# A nanobody against a bacterial cell surface protein

The target is a bacterial cell surface protein, possibly just one domain of it, and the binder is a 119-residue nanobody.

Target sequence: MEIPGRVTDIQSWAFFGNRLISLNIPDSVTNIGIQAFAGNQLTEVHLPKGIKDIKLGTFASNKLQFVIIPDGVTEIKSDAFINNQLTSVTIPDSVMNIEMNAFRDNRLTKVTLGPETTYSSYSFDSTVEIVGGKLIN

Starting nanobody: QVQLVESGGGLVQAGGSLRLSCAASGSIGDINAMGWYRQAPGKQRELVATIISKGNTYYADSVKGRFTISRDNAKNTVYLQMNSLKPEDTAVYYCRHVGVRGDGEYDYWGQGTQVTVSS

Co-folded model of the target and the binder:
């Protein structure tokens, strides 16, 4: 699916529980609401460079194999990428906080975090090696 | 503030059924999601099912076909009908309510209700 280039705001739950397989989010988008794409079949997603956070559950329960978090994102909220198929993720140093379950139930083995990035013991699967970051519980 | 009151847990034999309820009160936005998570002893909390105010649903693969989530918007209450229960469904079940009001987002958890499935 391609979202029109004039769209700036994707509302909470806008595409919740739809059978989307692919998604291109244009860089004009500056806000993506809570659980906007949860419960789809996405194997890939392009995240727009203007977003400041990845809200609660935005891509929960999809089939994503990798994701690149744009520079400028400061928060990755609860459940953001829970229950995907991620084998890698690129998390820029701008990310200050990664909340509970954000990357749980994936296939990650190692993640490198910036020195100021905080995360909880539940942000990632217990088998994931975390290099860097600050564990806050 | 949103308060969540769970009920309906208990002890049941394998193959049996239970129905959980979660009533939400307080400052509730018109567009919201209510759902159920569960946590078995020594395990991490996992998603079970979610239903949004428009009625769309999502289920974890482990419960699909056995559990049904529904809601009564007038009462701000979500239900989880659990059929064909298995010992691995044993957990504390937590209601979660997520929504948007004004320019703010909220995320609240219930206190949990125990479900025990004996073999």
């Amino acid at each position: 699916m391609e979202i029109p280039g004039r769209v700036t705001d994707i509302q909470s739950w806008a595409f919740f529980g739809n059978r989307l397989i692919s998604l291109n989010i244009p860089d004009s988008v500056t806000n993506i609401g809570i659980q906007a794409f949860a419960g789809n079949q996405l194997t890939e997603v392009h995240l727009p460079k203007g977003i400041k956070d990845i809200k609660l559950g935005t891509f929960a329960s999809n089939k994503l194999q990798f994701v690149i978090i744009p520079d400028g994102v400061t928060e990755i909220k609860s459940d953001a990428f829970i229950n995907n198929q991620l084998t890698s993720v690129t998390i820029p140093d701008s990310v200050m906080n990664i909340e509970m379950n954000a990357f749980r139930d994936n296939r990650l083995t190692k993640v490198t975090l910036g020195p100021e990035t905080t995360y909880s013991s539940y942000s990632f699967d217990s088998t994931v090696e975390i290099v860097g970051g600050k564990l806050i519980n | 503030q949103v308060q969540l009151v769970e009920s309906g847990g208990g002890l049941v034999q394998a193959g049996g059924s239970l129905r959980l309820s979660c009533a939400a009160s307080g400052s509730i936005g018109d567009i919201n999601a209510m759902g159920w998570y569960r946590q078995a002893p020594g395990k991490q909390r996992e998603l079970v099912a979610t239903i949004i105010s428009k009625g769309n649903t999502y289920y974890a693969d482990s419960v699909k076909g056995r559990f049904t989530i529904s809601r009564d918007n007038a009462k701000n209450t979500v239900y989880l009908q659990m059929n064909s229960l298995k010992p691995e469904d044993t957990a504390v079940y937590y209601c979660r309510h997520v929504g948007v009001r004004g320019d703010g987002e909220y995320d609240y958890w219930g206190q949990g209700t125990q479900v025990t499935v004996s073999s």

The site lies in the target's loops and includes Trp13, Phe16, Gly17, Asn18, Ile34, Gln35, Lys55, Leu56, Asp79 and Arg104. Residues are numbered sequentially along each chain, with no antibody numbering scheme. All structures and outcomes here are computed predictions, untested by experiment.

Each mutant is built on the best design so far, called the working design, and compared with it. Swaps always refer to nanobody residues.

## Glycine 99 to proline

The predicted interaction of the glycine 99 to proline mutant loses much of its strength against the working design. Gly99, in CDR3, only grazes the target's Trp13 and Ile34, and with proline the complex has no reliable placement. Proline's ring may deny the loop a backbone shape it needs.

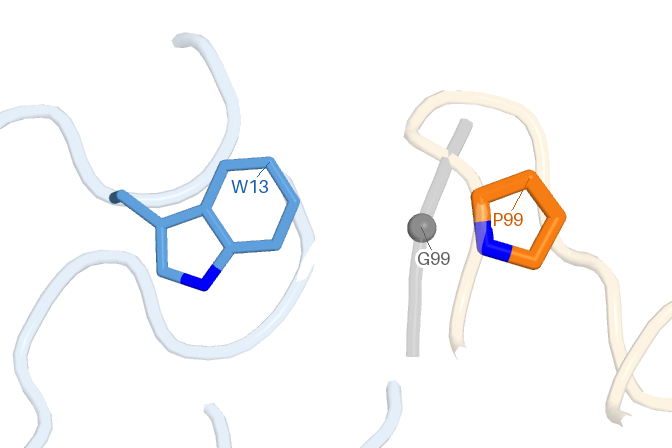
Glycine 99 to proline beside the target's Trp13, with the old residue gray, the new one orange and target residues blue. Each close-up shows one of several predicted models, with close polar atoms joined by dashes; the text counts only contacts that most of the models share.

## Asparagine 32 to phenylalanine

If we swap asparagine 32 to phenylalanine, we see looser predicted binding. Asn32, in CDR1, just brushes the target's Trp13. An aromatic ring might seem a good partner for tryptophan, but the mutant finds no dependable binding position.

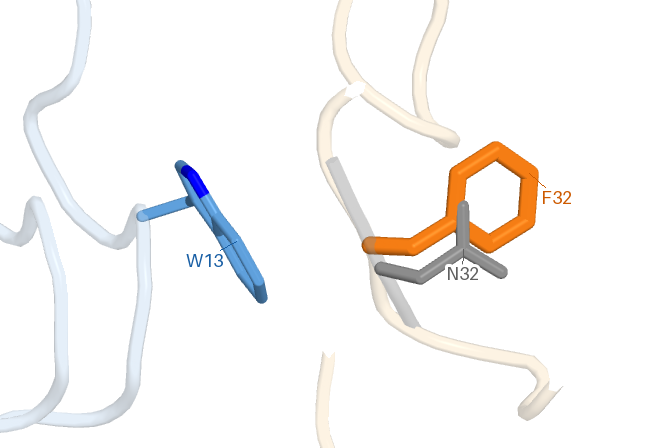
Asparagine 32 to phenylalanine, with the target's Trp13.

## Alanine 33 to leucine

With alanine 33 to leucine, modelled binding deteriorates sharply. Ala33, also in CDR1, rests against the target's Trp13, whereas the leucine mutant cannot be placed with confidence. The space there probably fits a methyl group and little more.

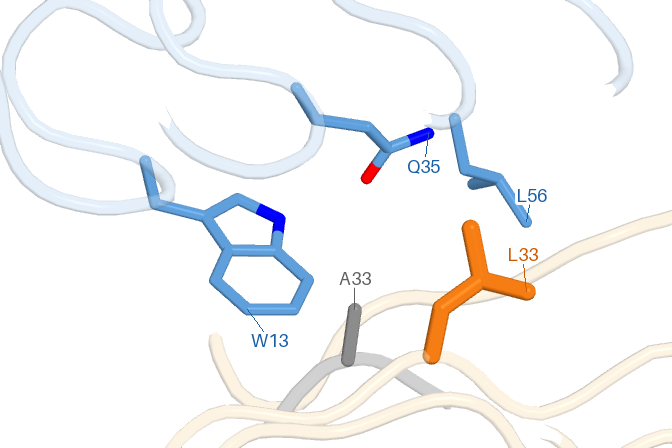
Alanine 33 to leucine, with the target's Trp13, Gln35 and Leu56.

## Glutamate 105 to leucine

Against the working design, glutamate 105 to leucine likely loses on binding by a wide margin. Glu105, in CDR3, lies against the target's Ile34 and Lys55 and forms a salt bridge with the lysine. Leucine cannot supply that charge, which may be why no convincing complex emerges.

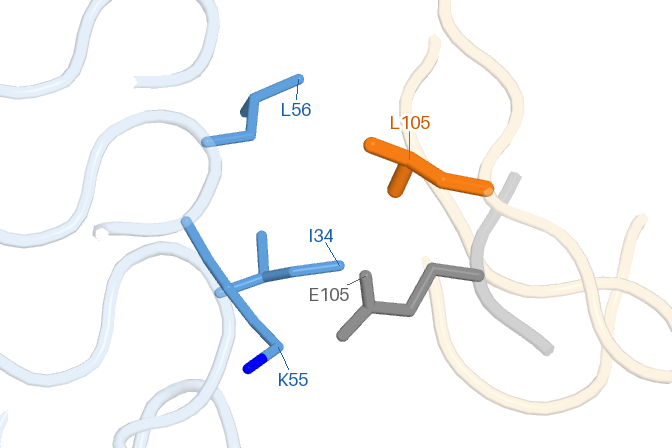
Glutamate 105 to leucine, with the target's Ile34, Lys55 and Leu56.

## Arginine 96 to lysine

The arginine 96 to lysine mutant is predicted to interact far more weakly than the working design. Arg96, in CDR3, hydrogen-bonds to the target's Ser78 and forms a salt bridge with Asp79. Lysine keeps the charge, yet the binding arrangement becomes uncertain, suggesting that arginine's reach and forked tip matter.

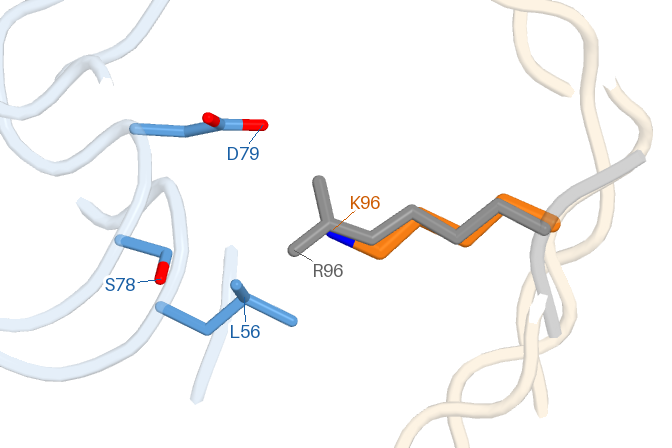
Arginine 96 to lysine, with the target's Leu56, Ser78 and Asp79.

## Aspartate 107 to lysine

Introducing aspartate 107 to lysine gives much looser predicted binding. Asp107, in CDR3, sits against the target's Leu56, and the lysine mutant has no trustworthy pose. Reversing the charge may unsettle the loop, though the contacts do not establish this.

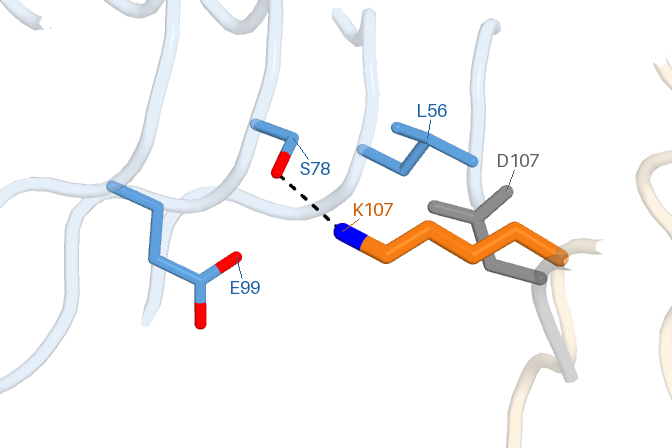
Aspartate 107 to lysine, with the target's Leu56, Ser78 and Glu99.

## Asparagine 56 to lysine

For asparagine 56 to lysine, computed binding improves over the working design. Asn56, in CDR2, touches only the target's Phe16. Lysine keeps that contact, extends to Gly17, and hydrogen-bonds to the Gly17 backbone and to Asn18. Its long chain seems able to lie along the ring while delivering an amine to polar groups beyond. This mutant becomes the working design.

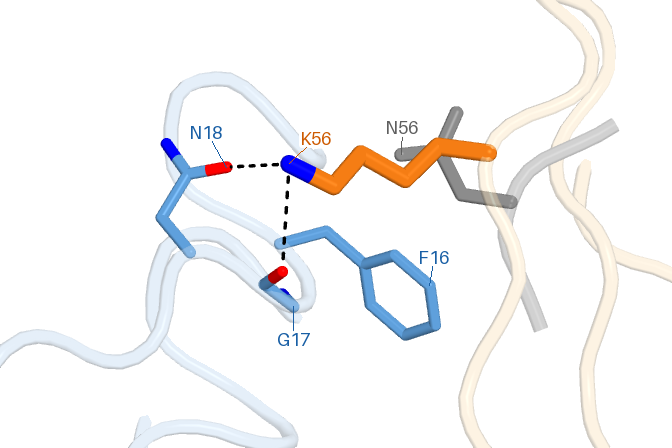
Asparagine 56 to lysine, with the target's Phe16, Gly17 and Asn18.

## Asparagine 32 to leucine

Asparagine 32 to leucine likely loses heavily to the working design on binding. The slight touch of Asn32 on the target's Trp13 gives way to a complex with no settled geometry. Since phenylalanine also fares poorly, this CDR1 position may need a small or polar residue to hold the loop's shape.

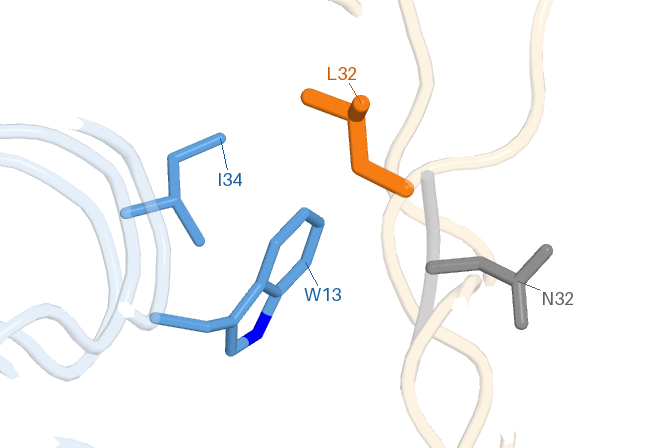
Asparagine 32 to leucine, with the target's Trp13 and Ile34.

## Valine 98 to methionine

The modelled interaction of the valine 98 to methionine mutant gains strength. In the working design, Val98 of CDR3 meets the target's Leu56, while methionine reaches Trp13 and Gln35 as well. A longer, flexible nonpolar chain probably fills this space better. Nearby, the nanobody's Glu105 trades packing against the target's Lys55 for a salt bridge with it. Met98 is carried forward alongside Lys56.

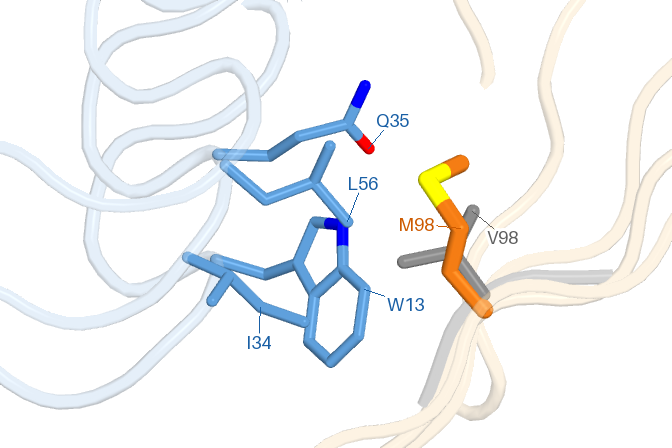
Valine 98 to methionine, with the target's Trp13, Ile34, Gln35 and Leu56.

## Aspartate 107 to tyrosine

If we swap aspartate 107 to tyrosine, expected binding is far looser. Tyrosine contacts the target's Leu56 just as aspartate does. Contacts even appear elsewhere, including the nanobody's Gln44 against the target's Tyr122 and a hydrogen bond from its Tyr58 to the target's Ser61. These changes do not explain the loss, though both this swap and the lysine one remove a negative charge.

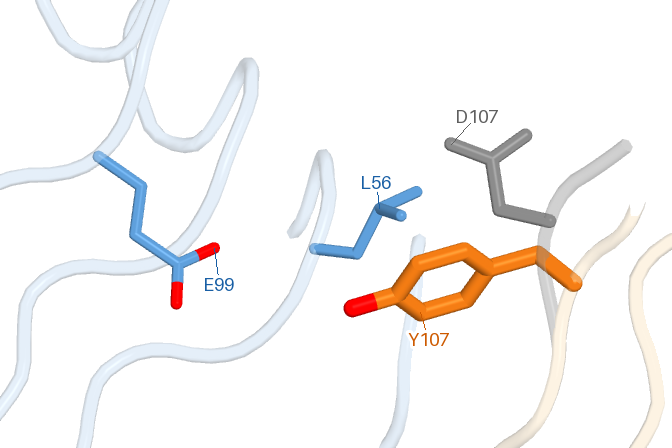
Aspartate 107 to tyrosine, with the target's Leu56 and Glu99.

## Glycine 99 to glutamate and glycine 104 to aspartate

With glycine 99 to glutamate and glycine 104 to aspartate together, predicted binding improves. Glu99 only skims the target's Trp13 and drops glycine's faint contact with Ile34, while position 104 has no lasting target contact before or after. Elsewhere in CDR3, Val100 now packs against the target's Trp13 and Glu105 against its Lys55. Replacing the flexible glycines may settle the loop, but neither swap can be credited alone. Both enter the working design.

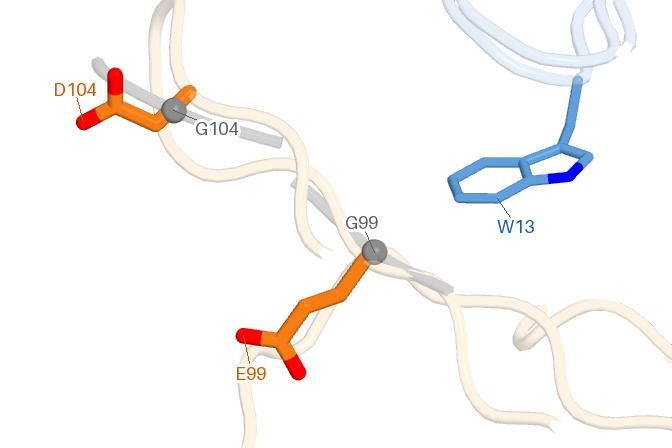
Glycine 99 to glutamate and glycine 104 to aspartate, with the target's Trp13.

## Isoleucine 52 to threonine and aspartate 107 to serine

Against the working design, isoleucine 52 to threonine with aspartate 107 to serine likely loses a great deal of binding. Thr52, in CDR2, still touches the target's Trp13 and Phe16, but offers these rings less nonpolar surface than isoleucine. Ser107 gives up aspartate's contact with the target's Leu56. Either swap could be responsible.

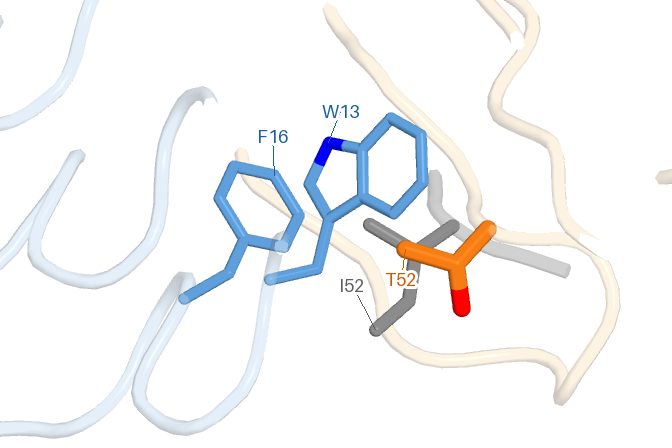
Isoleucine 52 to threonine, with the target's Trp13 and Phe16.

## Isoleucine 52 to threonine and aspartate 107 to tyrosine

Combining isoleucine 52 to threonine with aspartate 107 to tyrosine greatly weakens the predicted interaction. Thr52 again keeps both aromatic contacts, and Tyr107 adds the target's Ile34 to Leu56. The nanobody's Arg45 loses its backbone hydrogen bond to the target's Arg104, and Lys56 leaves the target's Gly17. Tyr107 is already costly by itself, so threonine's share remains unknown.

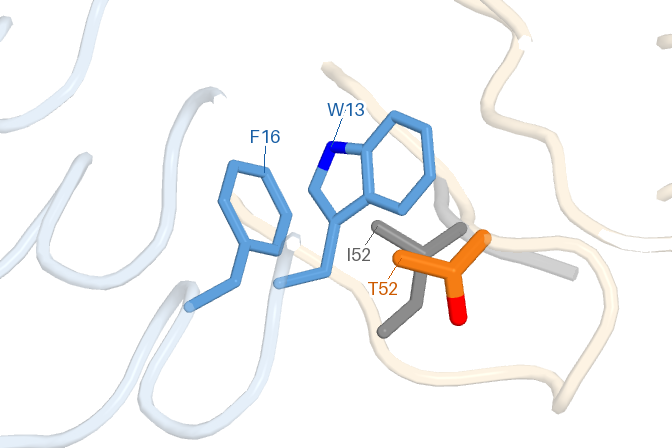
Isoleucine 52 to threonine in this double mutant, with the target's Trp13 and Phe16.

## Tyrosine 58 to asparagine

Swapping tyrosine 58 to asparagine yields looser modelled binding. Tyr58, in CDR2, spans the target's Phe16, Gly39 and Ser61, whereas asparagine reaches only Phe16. The nanobody's Lys56 also stops packing against Phe16 and Gly17, so the broad ring may both cover target surface and support its neighbor.

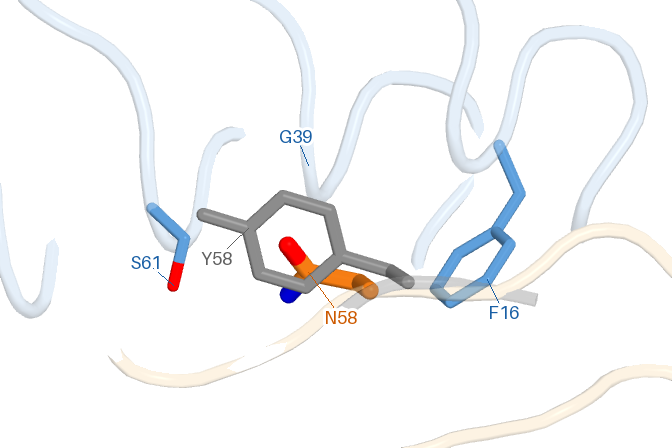
Tyrosine 58 to asparagine, with the target's Phe16, Gly39 and Ser61.

## Lysine 56 to tyrosine

For lysine 56 to tyrosine, predicted binding deteriorates steeply. Tyrosine stays against the target's Phe16 and hydrogen-bonds to the backbone of Phe16 and Gly17, but loses lysine's bond to Asn18 and its packing on Gly17. The framework shifts too: Gln44 and Arg45 release the target's Arg104, while new contacts include Tyr37 with the target's Gln35. The rigid ring may be reseating the nanobody less favorably.

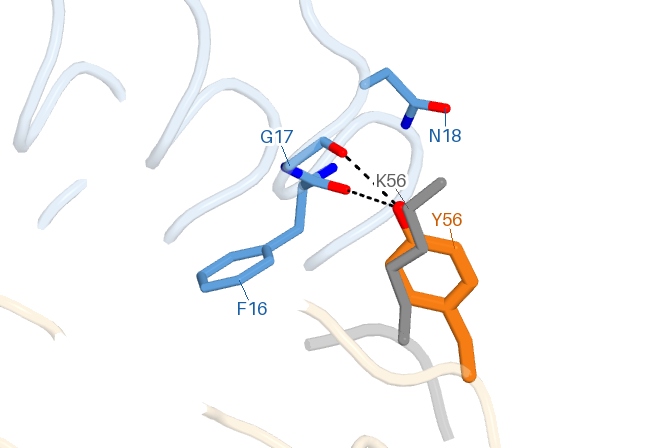
Lysine 56 to tyrosine, with the target's Phe16, Gly17 and Asn18.

## The resulting design

The best design overall carries asparagine 56 to lysine, valine 98 to methionine, glycine 99 to glutamate and glycine 104 to aspartate. It is predicted to bind far better than the starting nanobody, with a confidently modelled interface.

Final nanobody: QVQLVESGGGLVQAGGSLRLSCAASGSIGDINAMGWYRQAPGKQRELVATIISKGKTYYADSVKGRFTISRDNAKNTVYLQMNSLKPEDTAVYYCRHMEVRGDDEYDYWGQGTQVTVSS

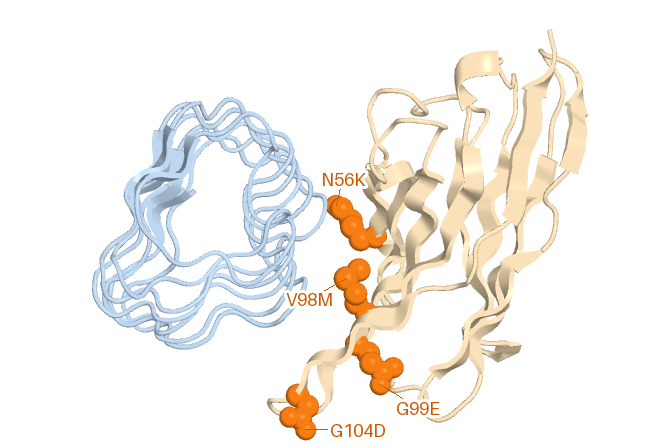
The whole final complex, with the target pale blue, the nanobody pale orange and the side chains that differ from the start as orange spheres.

## What this target wants

The predictions favor close nonpolar packing around the target's Trp13 and Phe16. The nanobody's Ile31, a small Ala33, Ile52, a flexible Met98 and Val100 surround Trp13. Thr50, Ile52 and an aromatic Tyr58 cover Phe16, with a long Lys56 reaching past it to Asn18.

They also favor specific charged partners: the nanobody's Arg96 for the target's Asp79, and Glu105 for its Lys55. Aspartate is the preferred residue tested at 107, beside the target's Leu56, and Glu99 and Asp104 help as a pair. Framework residues Gln44 and Arg45 hold the target's Arg104.

The predictions argue against large hydrophobic residues at 32, extra bulk at 33, proline at 99, tyrosine at 56, a smaller side chain at 58, lysine in place of Arg96, and removing the acid at 105 or 107, even when new contacts appear.